Scientist: The target is a MarR family transcriptional regulator from Prosthecochloris: MTRYTIEKHVIYRFEEALDTGVVFHAHRKKAMMISVFTCMVLSLLDDTPLSPGEISYRTGIESSEVENIIEILVREHYVQACCRSDNHEN

The starting nanobody, numbered sequentially along its chain, is: EVQLVESGGGLVQAGGSLRLSCAASGSISRINAMGWYRQAPGKQRVVVASILSGGTTSYSNSVKGRFTISRDNAKNTVYLQMNSLKPEDTAVYYCWLFDSRYRLYWGQGTQVTVSS

A model of the two together, with the target as the first chain:
Amino acid sequence: MTRYTIEKHVIYRFEEALDTGVVFHAHRKKAMMISVFTCMVLSLLDDTPLSPGEISYRTGIESSEVENIIEILVREHYVQACCRSDNHEN
Amino acid sequence: EVQLVESGGGLVQAGGSLRLSCAASGSISRINAMGWYRQAPGKQRVVVASILSGGTTSYSNSVKGRFTISRDNAKNTVYLQMNSLKPEDTAVYYCWLFDSRYRLYWGQGTQVTVSS
């Protein structure tokens, strides 16, 4: 199970004026508009590294949609893989 | 600490309607979004509908055109009007709340059973 975590210097917030979320990488000077569901994902990853399955369980977002969210966040350098668990570990 | 209490579930024949309600109470921060999950027997809990603080709504494809989410901002209450119910809508329905501190809460759920 691959776990993911937020990269350093990443800030996210829900912007009431836009009725949408925004994620910003302070060092890369890049921002992206995100769904409220992506805000939920980021808020969990801000707390502790999690796998897509663990995120899906906690948020109720379908597993394939969580994987797609994570894929985009990794590609855009807001989230990174960490803390992998092998089959022989708990 | 936030408590969510769902109501309005029950047994209904296919083609029928139900209206679910969910009231939020406790120490409620500003609400970014509220919505509904459901969990069918043997399946994972999935998002059904959401309503954002600015009024934007979204629905899963399986319920579009049949379900309507609405919110009473003054009462911190969200509703799910479920029309044209099908047996595959049988599930426990959970209300959820995502607040301005990015905390996600959900209640204990209310059972909806649709008989053919």
């Amino acid at each position: 199970m691959t776990r993911y975590t937020i990269e350093k210097h990443v800030i996210y917030r829900f912007e009431e004026a836009l009725d949408t979320g925004v994620v910003f990488h302070a060092h890369r000077k890049k921002a992206m508009m995100i769904s409220v569901f992506t805000c939920m994902v980021l808020s969990l990853l801000d707390d502790t590294p999690l796998s897509p399955g663990e995120i899906s369980y906690r948020t109720g977002i379908e597993s394939s949609e969580v994987e797609n969210i994570i894929e985009i966040l990794v590609r855009e350098h807001y989230v990174q893989a960490c803390c992998r668990s092998d089959n022989h570990e708990n | 600490e936030v408590q969510l209490v769902e109501s309005g579930g029950g047994l209904v024949q296919a083609g029928g309607s139900l209206r679910l309600s969910c009231a939020a109470s406790g120490s409620i921060s500003r609400i970014n979004a509220m919505g509904w999950y459901r969990q069918a027997p043997g399946k994972q809990r999935v998002v059904v509908a959401s309503i954002l603080s600015g009024g934007t709504t979204s629905y899963s494809n399986s319920v579009k055109g049949r379900f309507t989410i609405s919110r009473d901002n003054a009462k911190n209450t969200v509703y799910l009007q479920m029309n044209s119910l099908k047996p595959e809508d049988t599930a426990v329905y959970y209300c959820w709340l995502f607040d301005s501190r990015y905390r996600l809460y959900w209640g204990q759920g209310t059972q909806v059973t649709v008989s053919s």

Colleague: Every structure and every effect on binding here is computed, from a model's assessment of the predicted interface, rather than measured.

Scientist: What do S53→G and G55→R do in the nanobody's CDR2?

Colleague: Predicted affinity decreases. The backbones of binder residues 54 and 55 lose their hydrogen bonds to the target's D19, and binder L52 loses contact with target F14. Glycine at 55 may allow a turn that arginine disfavors, though the substitution at 53 could also contribute. The starting sequence remains our template.

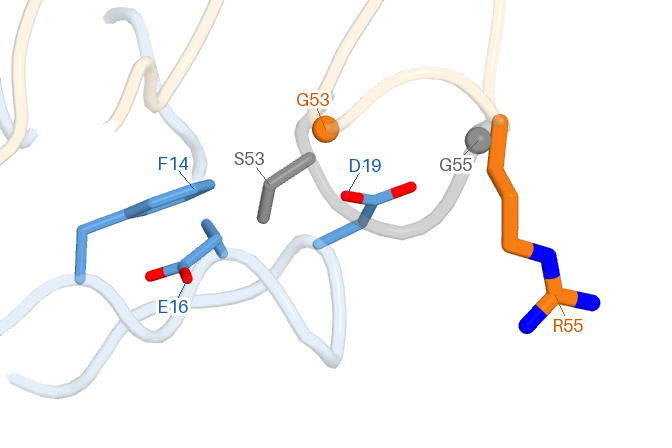
S53→G and G55→R beside target F14, E16 and D19, with old side chains gray, new ones orange and target residues blue. Here and below, any dashes link polar atoms that lie close in one sampled model; the discussion ignores those that don't recur across predictions.

Scientist: How about L104→F in CDR3?

Colleague: That is a poorer predicted binder, so leucine stays. Both side chains rest against the target's M40, and the contacts don't explain the difference.

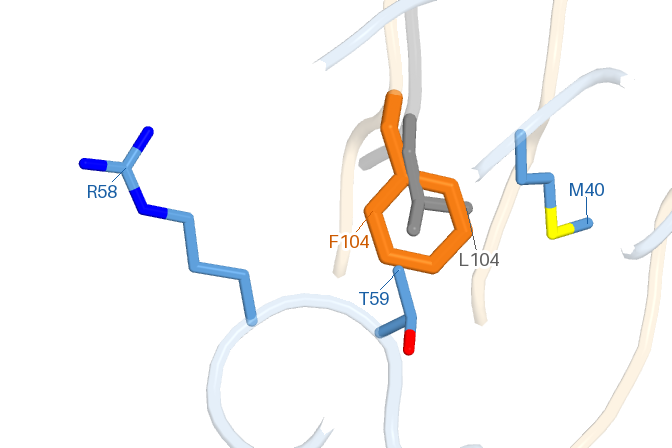
L104→F near target M40, R58 and T59.

Scientist: And W96→M with F98→Y, also in CDR3?

Colleague: Predicted affinity increases, and this design becomes the template. Y98 keeps the ring against target V36, C39 and M40, while adding hydrogen bonds to S43 and the backbone of C39 and M40. M96 still touches target M40 but gives up F37. Elsewhere, binder S53 gains hydrogen bonds with target E16 and D19. The tyrosine's hydroxyl plausibly helps, but neither substitution is tested alone.

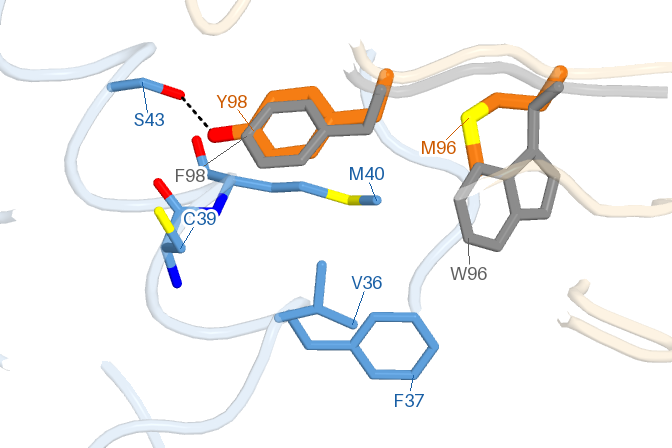
F98→Y and W96→M with target V36, F37, C39, M40 and S43.

Scientist: What if L52→Q in CDR2 accompanies Y98→F?

Colleague: Predicted affinity is about unchanged, and the template stays. F98 keeps the hydrophobic contacts but loses the hydroxyl's hydrogen bonds, and binder S53 loses its recent gains. Meanwhile, Q52 hydrogen-bonds to target D19 and touches F14, so gains and losses may cancel.

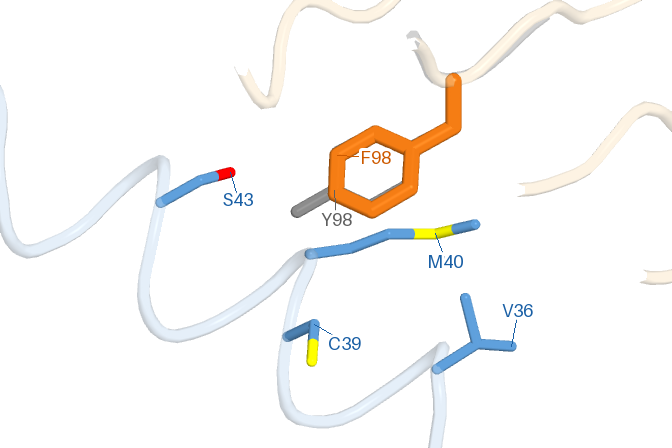
Y98→F with target V36, C39, M40 and S43.

Scientist: What comes of L52→P and G54→R in CDR2, together with M96→W?

Colleague: This is a better predicted binder, and all three carry forward. R54 keeps the backbone hydrogen bond to target D19 and adds packing against A17 and D19. P52 stays against D19 but leaves target V36. The restored W96 regains target F37, which binder S50 now touches too. Proline may steady the loop while the larger side chains cover more surface, but their shares can't be separated.

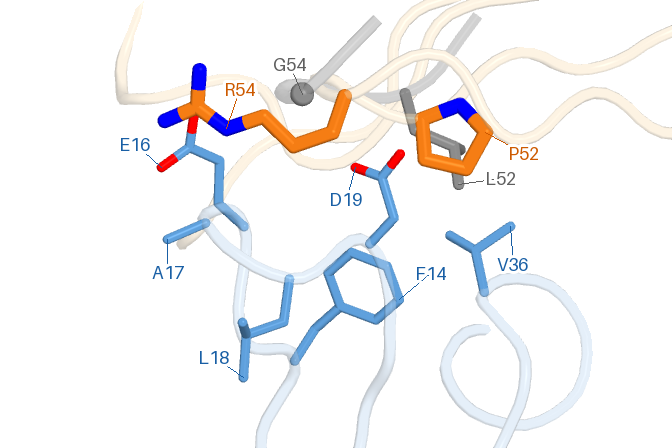
G54→R and L52→P near target A17, D19 and V36.

Scientist: What about I31→V in CDR1, S58→E in CDR2 and Y102→G in CDR3?

Colleague: Predicted affinity decreases sharply, and no reliable binding arrangement emerges. In the template, binder I31 and S58 only graze the target, whereas Y102 lies against target Y12, C39 and S43 and hydrogen-bonds to the backbone of F14. Removing that ring is the likeliest cause, though it isn't isolated.

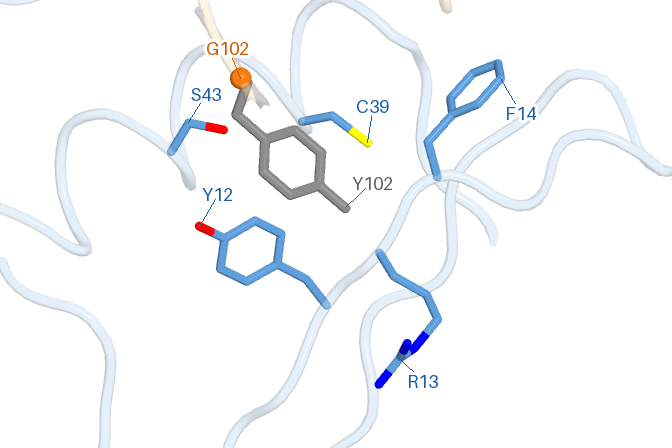
Y102→G with target Y12, R13, F14, C39 and S43.

Scientist: Suppose N32→Y in CDR1 comes with Y98→F and Y102→R?

Colleague: The design is a poorer predicted binder and is dropped. Y32 touches target F14, as asparagine does. F98 loses the hydrogen bonds to target C39 and S43. R102 still reaches target Y12 and S43, but bonds to the backbone of Y12 instead of F14. Losing either tyrosine could matter, as could the added bulk at 32.

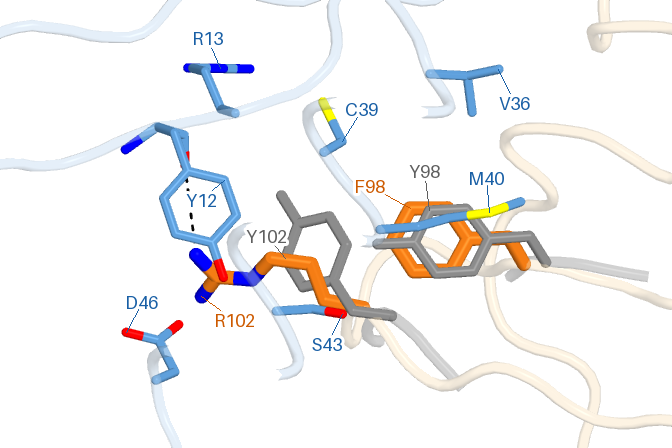
Y98→F and Y102→R near target Y12, V36, C39, M40 and S43.

Scientist: What does S53→T do by itself in CDR2?

Colleague: It makes a far poorer predicted binder, which the model can't place with confidence. The template's S53 sits against target E16, with its backbone bonded to D19. Threonine keeps a hydroxyl but branches close to the backbone, so it may crowd this spot or distort the turn.

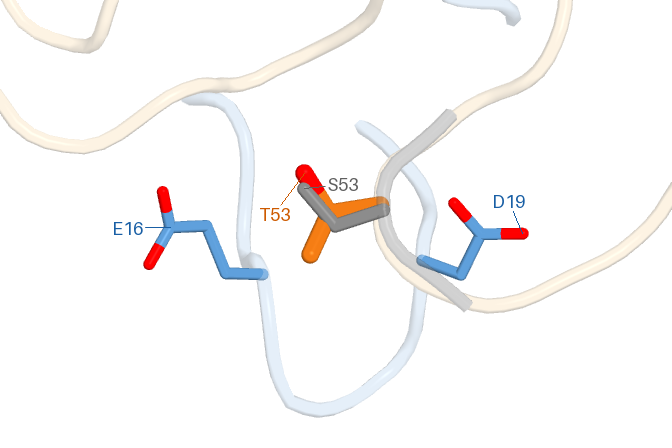
S53→T beside target E16 and D19.

Scientist: And S50→G and R54→P in CDR2, plus L104→F?

Colleague: There is a large decrease in predicted affinity, with no dependable complex to inspect. Glycine removes the side chain that touches target F37. Proline at 54 has no backbone NH to donate, which could break the bond to target D19. L104→F is already unfavorable alone, so all three are suspects.

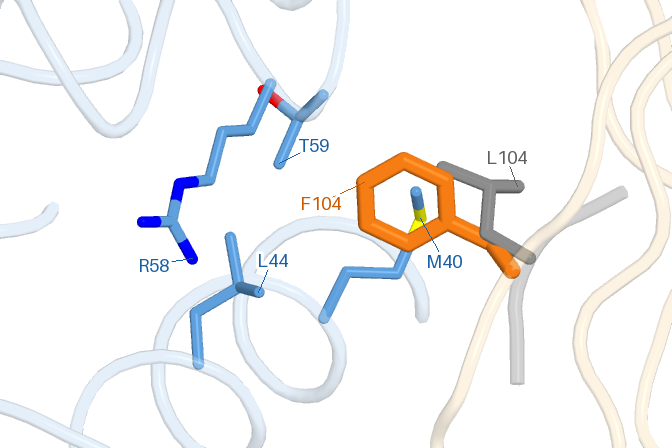
L104→F near target M40, L44, R58 and T59.

Scientist: How does I31→L in CDR1 fare with T56→G in CDR2?

Colleague: Predicted affinity decreases greatly, and the binder's placement becomes uncertain. The template's T56 holds target D19 through both backbone and side-chain hydrogen bonds, while I31 only brushes target E16. Glycine removes the hydroxyl and may loosen the loop, though leucine could also disturb CDR1.

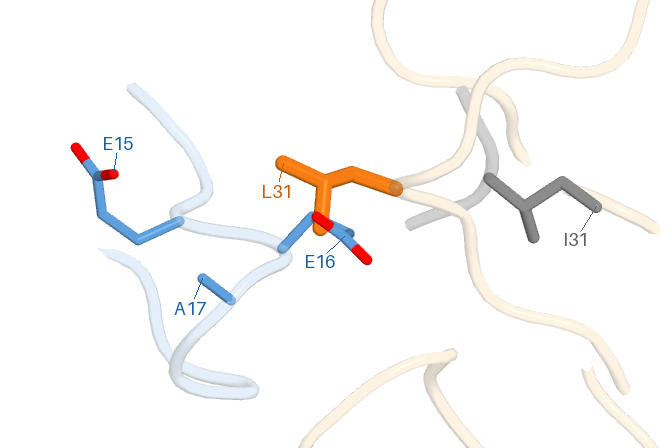
I31→L, with the variant laid onto the template's pose, near target E15, E16 and A17.

Scientist: What happens with Y98→W in CDR3?

Colleague: Predicted affinity increases, and W98 joins the template. The larger ring keeps target V36, C39 and M40 and also reaches F14, while binder P52 gains contact with V36. Tyrosine's hydrogen bonds to C39 and S43 are gone, which suggests that filling this hydrophobic patch is worth more than those bonds.

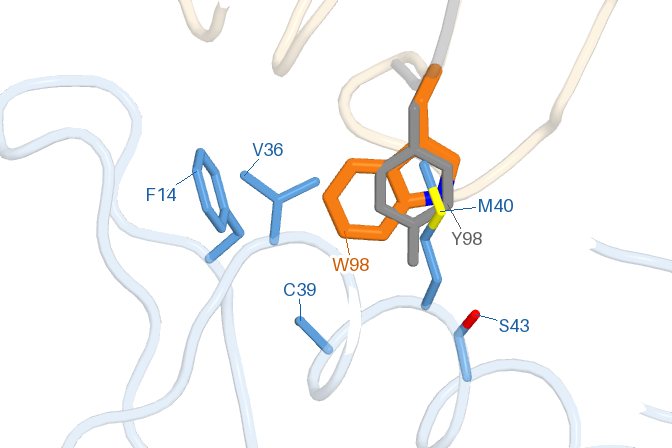
Y98→W with target F14, V36, C39, M40 and S43.

Scientist: What about R30→N in CDR1?

Colleague: It is a comparable predicted binder, and the template keeps R30. Asparagine gives up the salt bridge to target E16 and hardly reaches that residue, so the charge pair appears to contribute little.

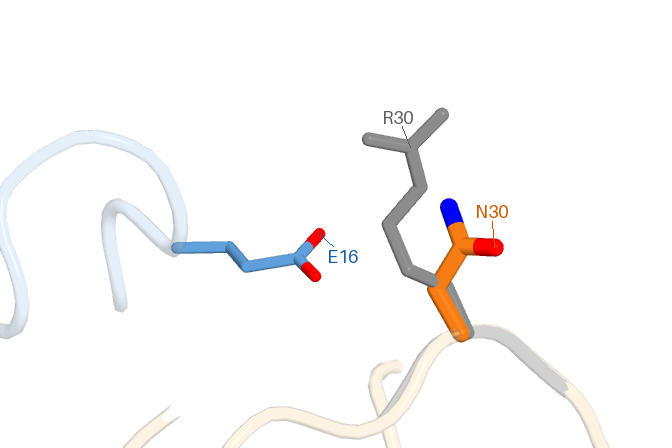
R30→N beside target E16.

Scientist: And S53→E in CDR2?

Colleague: Predicted affinity decreases steeply, leaving no trustworthy pose. Glutamate would put a longer, negative side chain beside the target's acidic E16 and D19. Repulsion is plausible, but neutral threonine also fares badly here, so limited room may be the shared problem.

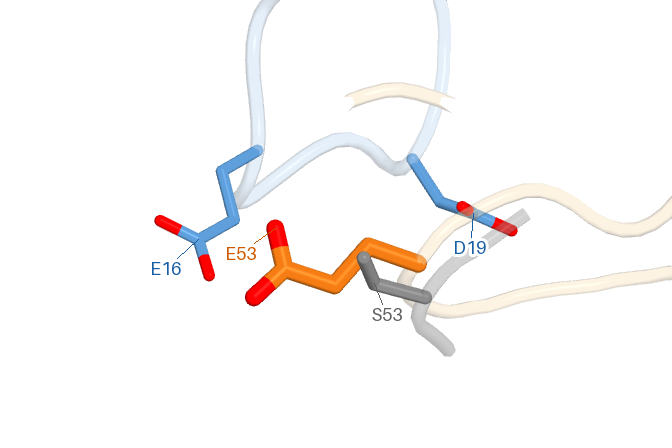
S53→E beside target E16 and D19.

Scientist: What follows from A33→Y in CDR1 with R54→L in CDR2?

Colleague: That design is a much poorer predicted binder, without a convincing docked position. The template's A33 lies just within reach of target V36, where tyrosine may not fit. Leucine at 54 also removes a positive charge beside target D19. Either substitution could be responsible.

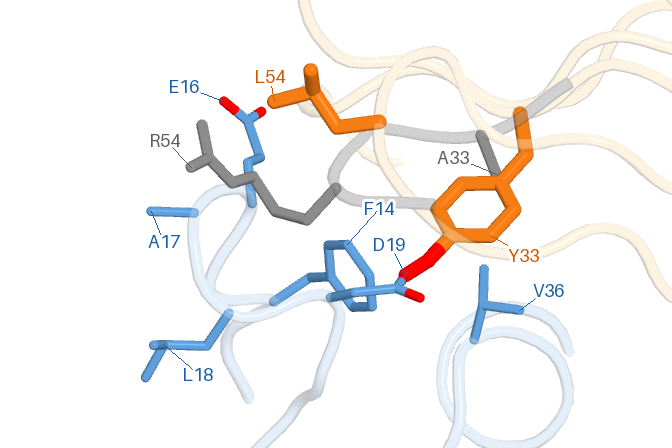
R54→L and A33→Y near target A17, D19 and V36.

Scientist: How does L104→Q in CDR3 compare with the template?

Colleague: Predicted affinity decreases. Glutamine itself makes more contact than leucine, pressing against target M40 and hydrogen-bonding to the backbone of R58. However, the binder's framework R45 loses its bonds to the backbone of target Y57 and R58, and binder V47 loses its packing against G60. The local gain seems to come at the framework's expense.

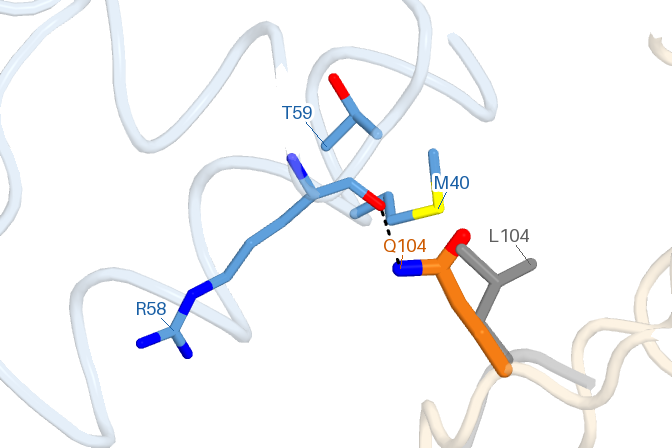
L104→Q near target M40, R58 and T59.

Scientist: What does T56→R do in CDR2?

Colleague: Predicted affinity holds about level, so T56 stays. Arginine loses the side-chain hydrogen bond to target D19 but preserves the backbone bond and the packing. Threonine's hydroxyl therefore looks dispensable when those remain.

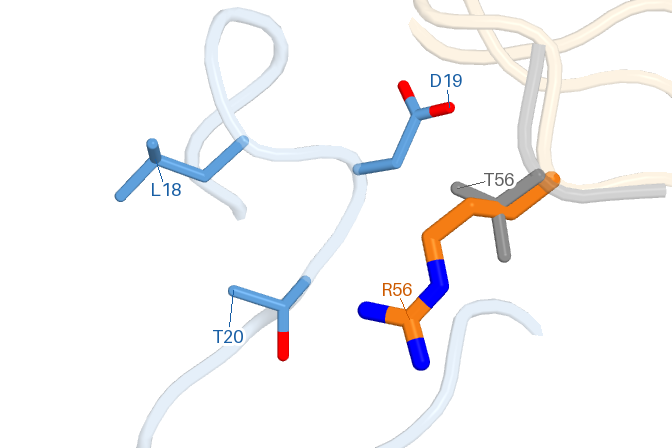
T56→R with target L18, D19 and T20.

Scientist: And T56→Y combined with W96→F and Y102→W in CDR3?

Colleague: The result is a far poorer predicted binder, with no well-defined complex. Phenylalanine shrinks the ring covering target F37 and M40, tryptophan at 102 may not reproduce the bond to target F14's backbone, and tyrosine adds bulk beside target D19. The loss can't be assigned to any one of them.

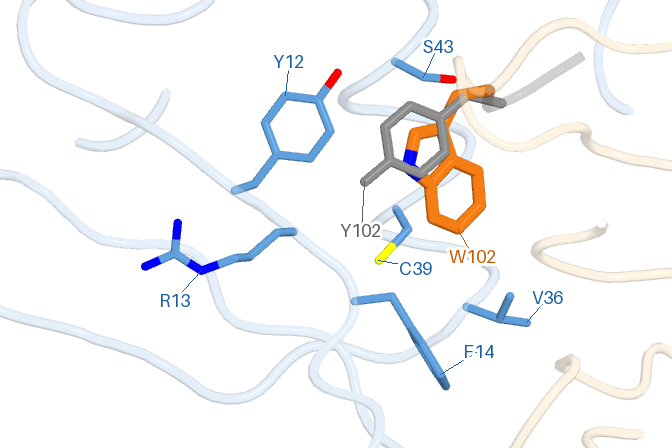
Y102→W near target Y12, R13, F14 and S43.

Scientist: Which design comes out best overall?

Colleague: The template carrying L52→P, G54→R and F98→W, a far better predicted binder than the start, with a confidently modelled interface: EVQLVESGGGLVQAGGSLRLSCAASGSISRINAMGWYRQAPGKQRVVVASIPSRGTTSYSNSVKGRFTISRDNAKNTVYLQMNSLKPEDTAVYYCWLWDSRYRLYWGQGTQVTVSS

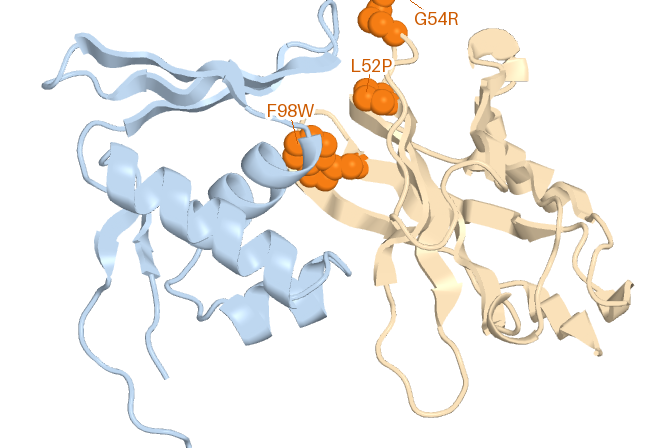
The whole final complex, with the target pale blue, the binder pale orange and side chains that differ from the start as orange spheres.

Scientist: So what does this target want from a binder?

Colleague: The predictions favor aromatic CDR3 side chains on its hydrophobic surface: W96 against target F37 and M40, W98 across F14, V36, C39 and M40, and Y102 beside Y12 and S43, bonded to F14's backbone. Of these, only W98 has its benefit shown by a lone substitution.

They also favor a CDR2 turn whose backbone, from 53 to 56, hydrogen-bonds to target D19. The best version has P52, a small serine at 53, R54 and G55, with either threonine or arginine at 56. The binder's framework Y37, Q44, R45 and V47 hold the target's stretch from S56 to G60, while the salt bridge from binder R30 appears optional.

The predictions argue against threonine or glutamate at 53, and against phenylalanine or glutamine in place of L104. Less certainly, because the substitutions come in groups, they discourage bulk at 33, proline at 54, glycine at 56 and replacing Y102.